Side-chain replacements in a nanobody directed at an SCP2 domain-containing protein

The nanobody covered a patch of helix, strand and loop on the SCP2 domain-containing protein of Candidatus Melainabacteria bacterium. This surface ran from a helix bearing alanine, valine and leucine side chains, through a short strand, to the start of another helix. Every structure and every judgement of binding here came from computation rather than experiment.

Target sequence: MPYFTNTDELYTVMDRLWTYIKSEEEICGKLLGSKLVVRFKYKDPDGVITIDGSDGQELRFHFGDCEIQPDVEMTMKSDVAHNFWLGKEPPAVALLQGRIVSKGPVHKALALLPVIKPTFKIYPSIYEENSSKSA

Starting nanobody: QVQLVESGGGLVQAGGSLRLSCAASGSSYGIPPRGWYRQAPGKQRDFLAVIAESGAPYYADSVKGRFTISRDNAKNTAYLQMNSLKVEDTAVYYCAARDSDSGGRVYWGQGTQVTVSS

Folding the sequences together gives this model.
């Protein structure tokens, strides 16, 4: 059962998510400290999101193709990303089992998991805000 | 190219313990997650546990509480401590890793036999 019906819905949810993360000074500051550029390549629906913390000053994110070179690139079905943000998809399992395919030093991105974990509690409300069309 | 070498398998009586080791060599980018699987005759290969570089473990429900995965990053080695072994734990045990420098290819060890006798 797909959690996102199309790329526009995927981008809407992810935009709200990363805007929230950017507004959280403690989380955003630690992500900026990494100075990483991370690209997420989603499938079913397709989408590309690039998270750019490279200047250590402002967290920027781009939807769709862009020319910024990522340090780490991760490819996964959009449902896998959804389950990750729900806290239901352990990244080590997903990487081992091939549900997430990575290029680059993925361990640097994984080191940020403790920073990201508090966001898991907020994600259901971010998603439900967009997908509460039933009834 | 990554090579994985398992050791520590053997014959053990039910209720006993074994510790498996998985030494890795040839990685060029870091210390990827390390996992353990097993395959009993006539069955599919089953996931047991995985440990991240950080040492954070995750277990399949079937072995939770009985098996413990750990790693020593200095030795590039992962371990599976198996306690309270049962006859149904009899299988070939495989170590696995995925190396992003090799295009995300899964590497398997050659396996180590664990036989639990009643």
């Amino acid at each position: 059962m797909p959690y996102f019906t199309n790329t526009d819905e995927l981008y809407t949810v992810m935009d709200r998510l990363w805007t929230y993360i950017k507004s959280e000074e403690e989380i955003c500051g630690k992500l900026l400290g990494s100075k990483l550029v991370v690209r997420f390549k989603y499938k079913d629906p397709d989408g590309v999101i690039t998270i750019d913390g490279s200047d250590g000053q402002e967290l920027r994110f781009h939807f769709g193709d862009c020319e910024i070179q990522p340090d780490v690139e991760m490819t996964m079905k959009s449902d896998v990303a959804h389950n990750f943000w729900l806290g239901k998809e352990p990244p080590a399992v997903a990487l081992l089992q091939g549900r997430i395919v990575s290029k680059g030093p993925v361990h640097k991105a994984l080191a940020l998991l403790p920073v990201i974990k508090p966001t898991f509690k907020i994600y259901p409300s971010i998603y439900e805000e967009n997908s509460s069309k039933s009834a | 190219q990554v090579q994985l070498v398992e050791s520590g398998g053997g014959l053990v009586q039910a209720g006993g313990s074994l510790r498996l080791s998985c030494a890795a060599s040839g990685s060029s980018y870091g210390i990827p997650p390390r996992g353990w699987y097993r395959q009993a005759p006539g069955k599919q290969r089953d996931f047991l546990a995985v440990i991240a570089e950080s040492g954070a473990p995750y277990y399949a429900d079937s072995v939770k509480g009985r098996f413990t995965i750990s790693r020593d990053n200095a030795k590039n080695t992962a371990y599976l401590q198996m306690n309270s072994l049962k006859v149904e734990d009899t299988a070939v045990y495989y170590c696995a890793a995925r190396d992003s420098d090799s295009g995300g290819r899964v590497y398997w060890g050659q396996g180590t036999q664990v036989t639990v006798s009643s």

Residues were numbered sequentially along each chain, without an antibody numbering scheme. Each mutant was made from, and compared with, the best design up to that point, called the current lead.

The first mutant changed proline 33 to valine in CDR1 and tyrosine 58 to asparagine in CDR2. The proline had rested on target Ala92, and the tyrosine on target Pro90 and Val93. The complex was predicted to be far more stable, and the mutant became the current lead. Val33 reached target Leu95 and Leu96 as well as Ala92, while Asn58 kept the tyrosine's partners. Binder Pro32 also met target Val106, and binder Phe47 met target Val93. A branched hydrocarbon probably suited the nonpolar helix, although neither replacement was tested alone.

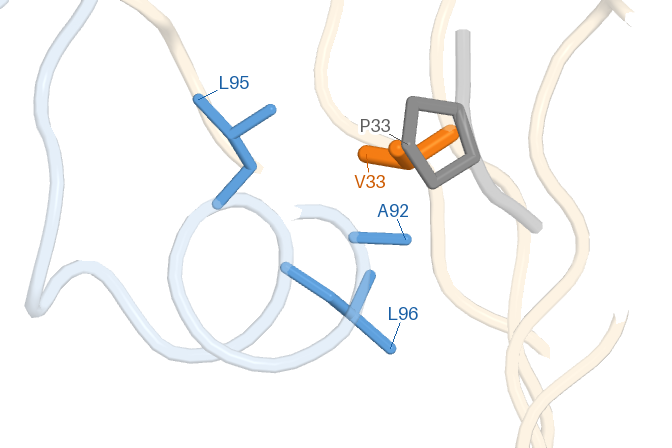
Proline 33 to valine, with the old side chain gray, the new one orange, and target Ala92, Leu95 and Leu96 blue. Throughout, dashed lines are the polar contacts of just the one model drawn; the discussion ignores those that don't recur across predictions.

In CDR3, glycine 103 to threonine was paired with glycine 104 to arginine. The glycines had only grazed target Val101 and Ser102, respectively. This mutant was predicted to outbind the current lead, and both replacements were kept. Thr103 lay against target Leu95 and Ser102 and hydrogen-bonded to the Ser102 backbone, partly through its own main chain. Arg104 leaned on target Val101, and binder Asp101 gained a main-chain hydrogen bond with target Gly104. Replacing flexible glycines may have steadied the loop alongside the target strand.

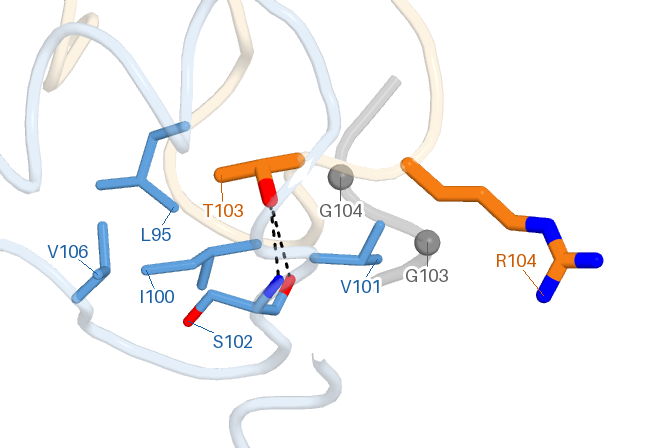
Glycine 103 to threonine and glycine 104 to arginine near target Leu95, Val101 and Ser102, with the old binder laid onto the new pose.

Valine 33 to tyrosine came with aspartate 101 to glutamine. The valine had contacted target Ala92, Leu95 and Leu96, and the aspartate's backbone had bonded to target Gly104. Binding was expected to be far poorer, so the lead stood. Gln101 preserved the backbone bond, but Tyr33 exchanged target Leu96 for Leu110, and binder Pro32 lost target Val106. The aromatic ring may have been too large for the space that valine filled.

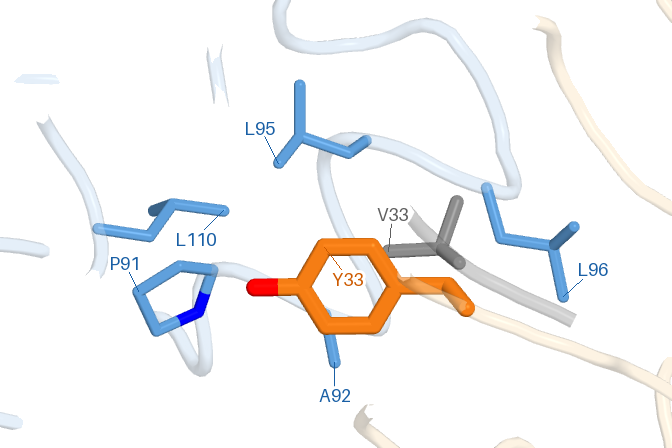
Valine 33 to tyrosine among target Ala92, Leu95, Leu96 and Leu110.

The next mutant carried serine 100 to valine and arginine 105 to threonine, both in CDR3. The serine had brushed target Gly104 through His107, while the arginine had no lasting contact. The modelled complex was more stable, and both replacements were carried forward. Val100 only skimmed target Gly104 and Thr105 found no steady partner, though binder Glu53 now rested on target His107. These sparse contacts did not clearly explain the gain.

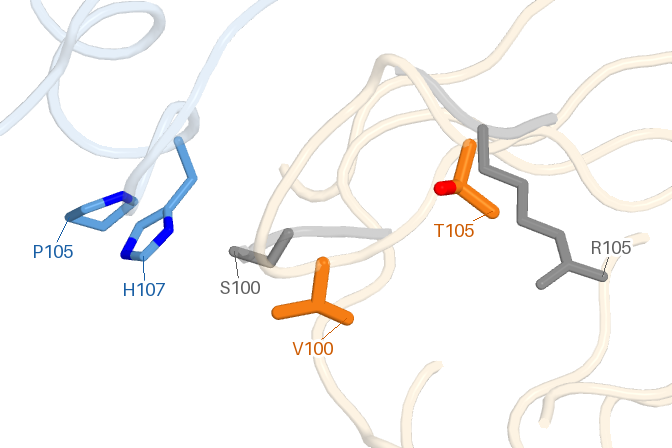
Serine 100 to valine and arginine 105 to threonine, with target Pro105 and His107.

Glycine 35 to glutamate in CDR1 was combined with aspartate 101 to glutamate. The glycine had been just within reach of target Leu96, and the aspartate had shared a backbone bond with target Gly104. The mutant was predicted to underperform the current lead by a wide margin and was dropped. It could not be placed reliably on the target, so no new contacts could be assigned. A charged side chain beside the nonpolar target Leu96 was one plausible cause.

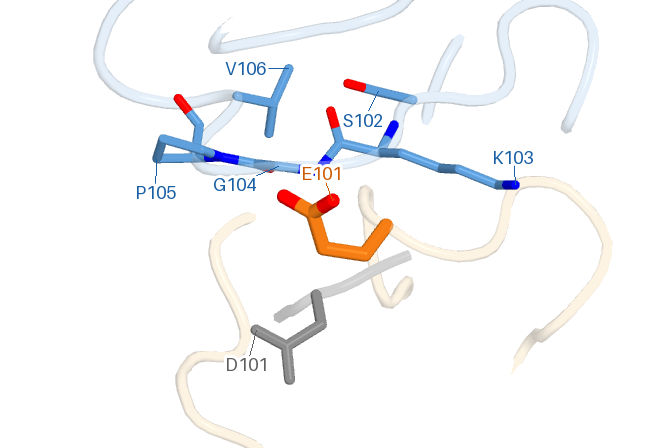
Aspartate 101 to glutamate, laid onto the earlier design's pose beside target Ser102 through Val106.

Arginine 34 to glycine, glutamate 53 to aspartate and threonine 103 to isoleucine were made together. The arginine had lightly touched target Leu96, the glutamate had rested on target His107, and the threonine had contacted target Leu95 and bonded to Ser102. Predicted binding was much poorer, and the lead was unchanged. Asp53 still met target His107, but Ile103 lay on target Val101 without the threonine's hydrogen bonds, and binder Asp101 lost its bond to target Gly104. Loosened pairing between CDR3 and the target backbone probably contributed.

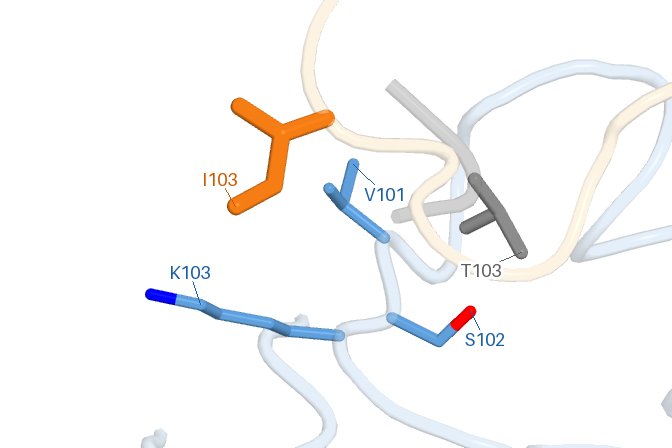
Threonine 103 to isoleucine near target Val101, Ser102 and Lys103, with the old binder laid onto the new pose.

Another CDR3 mutant changed arginine 98 to tyrosine and valine 100 to histidine. The arginine had hydrogen-bonded to the backbone of target Leu95 and Leu96 while lying against Leu96, and the valine had skimmed target Gly104. The complex was computed to be far less stable, and neither replacement was kept. In a shifted pose, Tyr98 contacted target Leu95 and Val106 and bonded to target Ser102, while His100 met target Gly104. The binder's own Val106 reached target Leu96, but binder Tyr37 and Phe47 lost that leucine, and binder Val33 lost target Leu95. Arginine, which readily donates hydrogen bonds to carbonyls at a helix end, may have anchored the earlier pose.

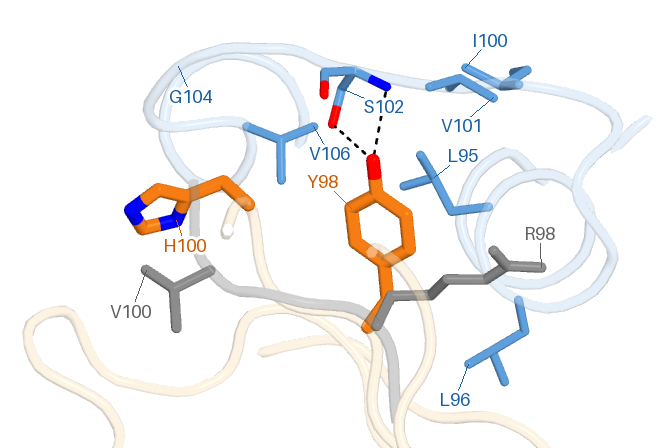
Arginine 98 to tyrosine and valine 100 to histidine, with target Leu95, Leu96, Ser102, Gly104 and Val106.

Glycine 35 to leucine, valine 50 to methionine and arginine 98 to methionine all lay around target Leu96. The glycine had grazed it, the valine had covered it along with target Ala92 and Val93, and the arginine had bonded to its backbone and that of Leu95. This binder was predicted to fall far short of the current lead and was set aside. No dependable pose emerged. Crowding and the loss of arginine's hydrogen bonds were both possible reasons.

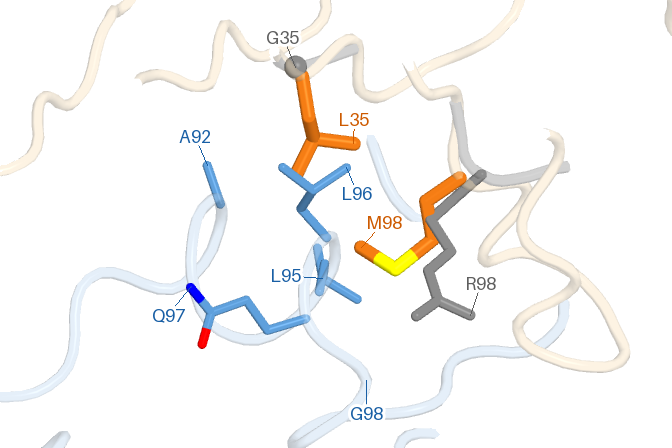
Arginine 98 to methionine and glycine 35 to leucine, laid onto the earlier design's pose near target Ala92, Leu95 and Leu96.

Arginine 34 to aspartate was tried with arginine 104 to tyrosine. The former arginine had brushed target Leu96, and the latter had leaned on target Val101. Binding was expected to be much weaker, and the lead remained. The mutant's placement was uncertain, leaving no contacts to explain the result. Removing positive charges while adding a negative one may have mattered.

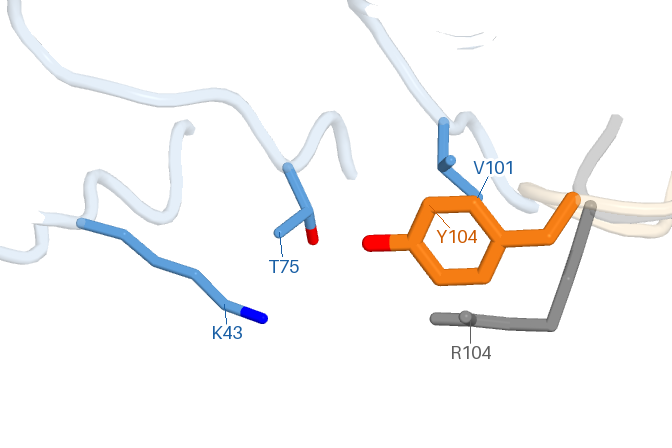
Arginine 104 to tyrosine, laid onto the earlier design's pose near target Lys43, Thr75 and Val101.

Glutamate 53 to isoleucine, aspartate 101 to leucine and serine 102 to aspartate followed. The glutamate had contacted target His107, the aspartate had bonded to target Gly104, and the serine had faintly touched target Ser102 and Lys103. The predicted complex was more stable, making this mutant the current lead. Leu101 kept the backbone bond and added contact with target Pro105. Binder Val100 gained a main-chain bond with target Val106 and settled against His107, whereas Ile53 and Asp102 made only glancing contacts. Leucine against the nonpolar proline ring may have helped extend the backbone pairing, though its share was not isolated.

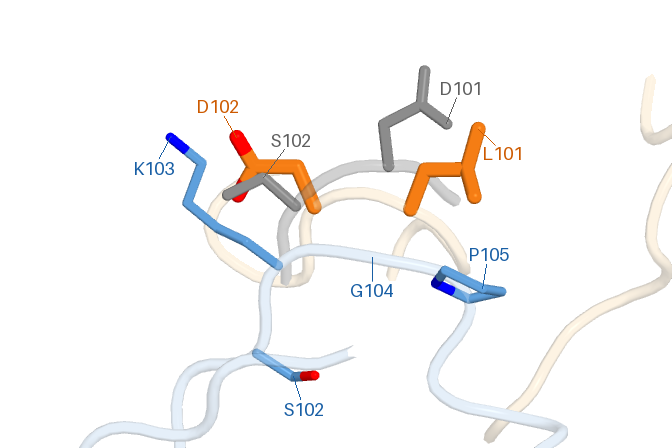
Aspartate 101 to leucine and serine 102 to aspartate beside target Ser102 through Pro105.

Glycine 35 to serine was joined by alanine 52 to glutamine in CDR2. The old residues had made marginal contact with target Leu96 and Ala92, respectively. The mutant was predicted to bind far less well than the current lead and was discarded. It had no trustworthy pose, but these positions may have offered little room for extra atoms.

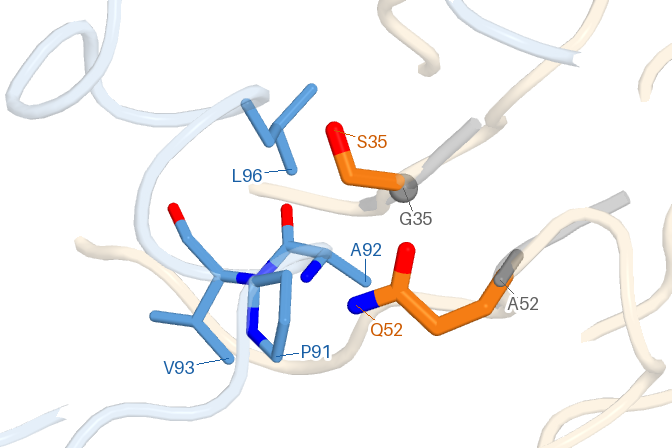
Alanine 52 to glutamine and glycine 35 to serine, laid onto the earlier design's pose near target Ala92, Val93 and Leu96.

Valine 50 to isoleucine and alanine 52 to leucine came next. The valine had lain against target Ala92, Val93 and Leu96, and the alanine had just reached target Ala92. Computed binding was far poorer, so the lead was retained. Again the binder could not be positioned with confidence. Since both replacements were nonpolar, excess bulk against the helix seemed the likeliest explanation.

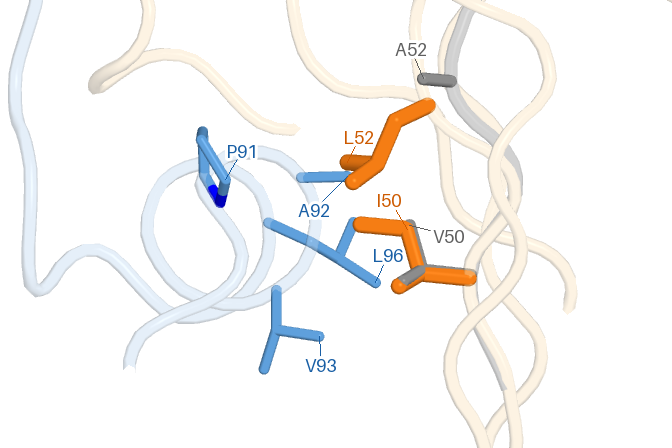
Valine 50 to isoleucine and alanine 52 to leucine, laid onto the earlier design's pose near target Ala92, Val93 and Leu96.

Isoleucine 53 to alanine accompanied valine 100 to leucine. The isoleucine had grazed target His107, while the valine had rested on that histidine and bonded to the backbone of target Val106. The complex was predicted to be about as stable as before, and the lead stayed in place. Ala53 had no persistent contact, and Leu100 kept target His107 without the backbone bond. Both positions appeared to tolerate some change in size, unless opposing effects cancelled.

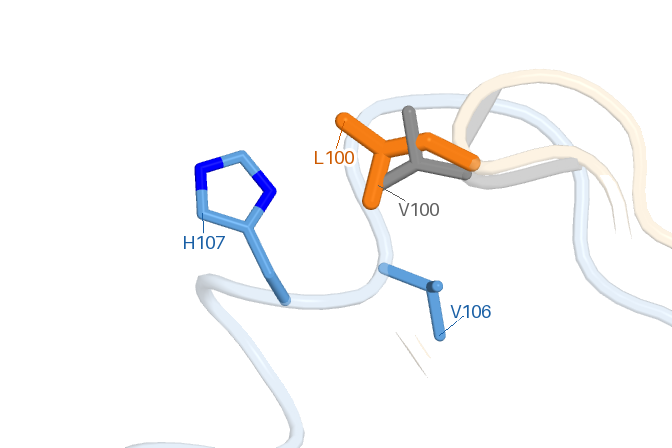
Valine 100 to leucine beside target Val106 and His107.

A further mutant combined proline 32 to serine, glycine 35 to arginine and threonine 103 to serine. The proline had contacted target Val106, the glycine had skimmed target Leu96, and the threonine had bonded to target Ser102. It was predicted to trail the current lead badly and was not kept. No reliable pose was found. Arginine may have crowded position 35, although the serines could also have contributed.

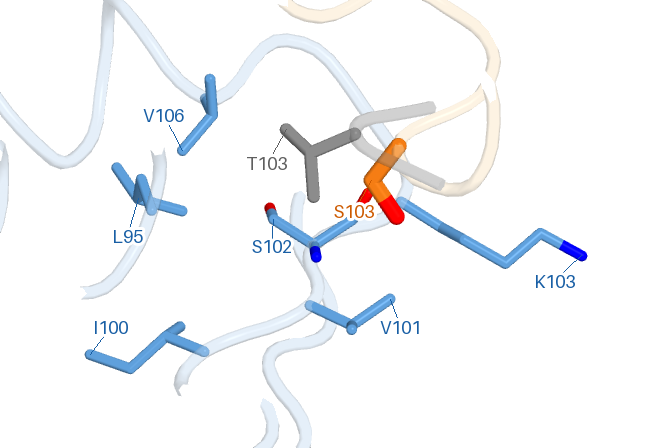
Threonine 103 to serine, laid onto the earlier design's pose near target Leu95, Val101, Ser102 and Lys103.

Isoleucine 53 to leucine was paired with aspartate 102 to asparagine. The isoleucine had brushed target His107, and the aspartate target Ser102 and Lys103. Binding was expected to be poorer, and the lead held. The new residues made the same light contacts, which left the decline unexplained. A lost attraction between the aspartate and target Lys103 was one possibility.

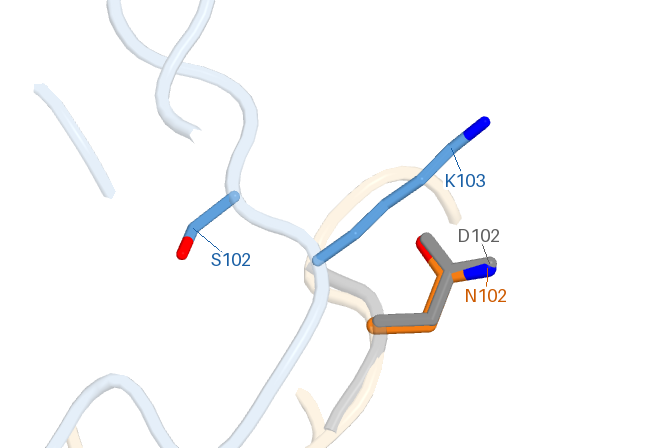
Aspartate 102 to asparagine beside target Ser102 and Lys103.

Proline 32 to isoleucine was made with threonine 103 to glutamate. The proline had rested on target Val106, and the threonine had hydrogen-bonded to the backbone of target Ser102. The modelled complex was far less stable, and the mutant was dropped. Ile32 kept target Val106, but Glu103 had no steady partner. Binder Val100 lost its hold on target Val106 and His107, and binder Phe47 lost target Gln97. A long, charged side chain at position 103 probably disturbed the alignment of CDR3.

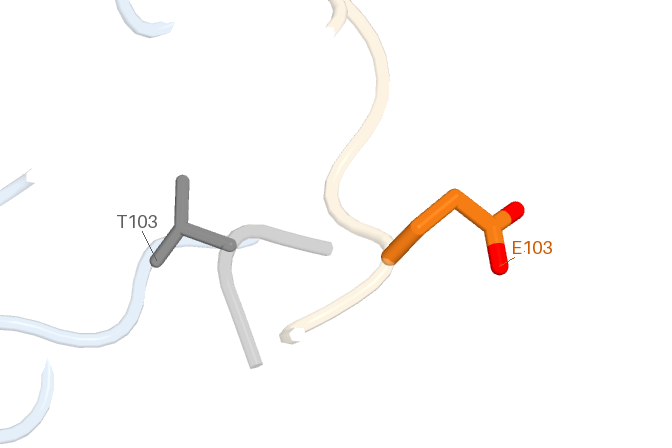
Threonine 103 to glutamate, with the old binder laid onto the new pose and no target residue close enough to be drawn.

The best design overall was the lead carrying Val33, Ile53, Asn58, Val100, Leu101, Asp102, Thr103, Arg104 and Thr105. It was predicted to bind far better than the starting nanobody, and its interface was modelled with confidence.

Final nanobody: QVQLVESGGGLVQAGGSLRLSCAASGSSYGIPVRGWYRQAPGKQRDFLAVIAISGAPNYADSVKGRFTISRDNAKNTAYLQMNSLKVEDTAVYYCAARDVLDTRTVYWGQGTQVTVSS

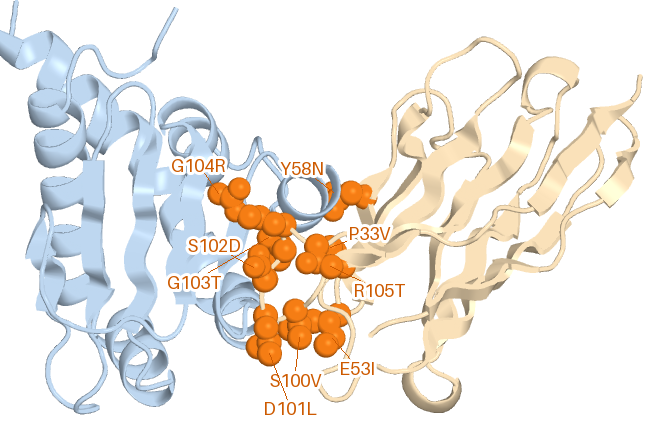
The whole final complex, with the target pale blue, the binder pale orange and the side chains that differ from the start as orange spheres.

The predictions favored a close, largely nonpolar fit around target Ala92, Val93, Leu95 and Leu96. On the binder, this meant compact valines at 33 and 50, the framework aromatics Tyr37 and Phe47, and an arginine at 98 to hydrogen-bond to the helix backbone, flanked by Pro32 and Asn58. They also favored a CDR3 that paired with the target main chain, joining binder Val100, Leu101 and Thr103 to target Val106, Gly104 and Ser102, respectively. That loop fared best with aliphatic side chains at 100 and 101, threonine at 103, arginine at 104 and possibly a negative charge at 102.

The predictions disfavored mutants that gave binder Gly35 a side chain, enlarged Val50 or Ala52, placed tyrosine at 33, or replaced Pro32, Arg34, Arg98, Thr103 or Arg104. Because replacements always came in groups, each of these preferences remained an inference. The most consistent pattern favored small residues at binder positions 35 and 52, together with intact backbone hydrogen bonds along CDR3.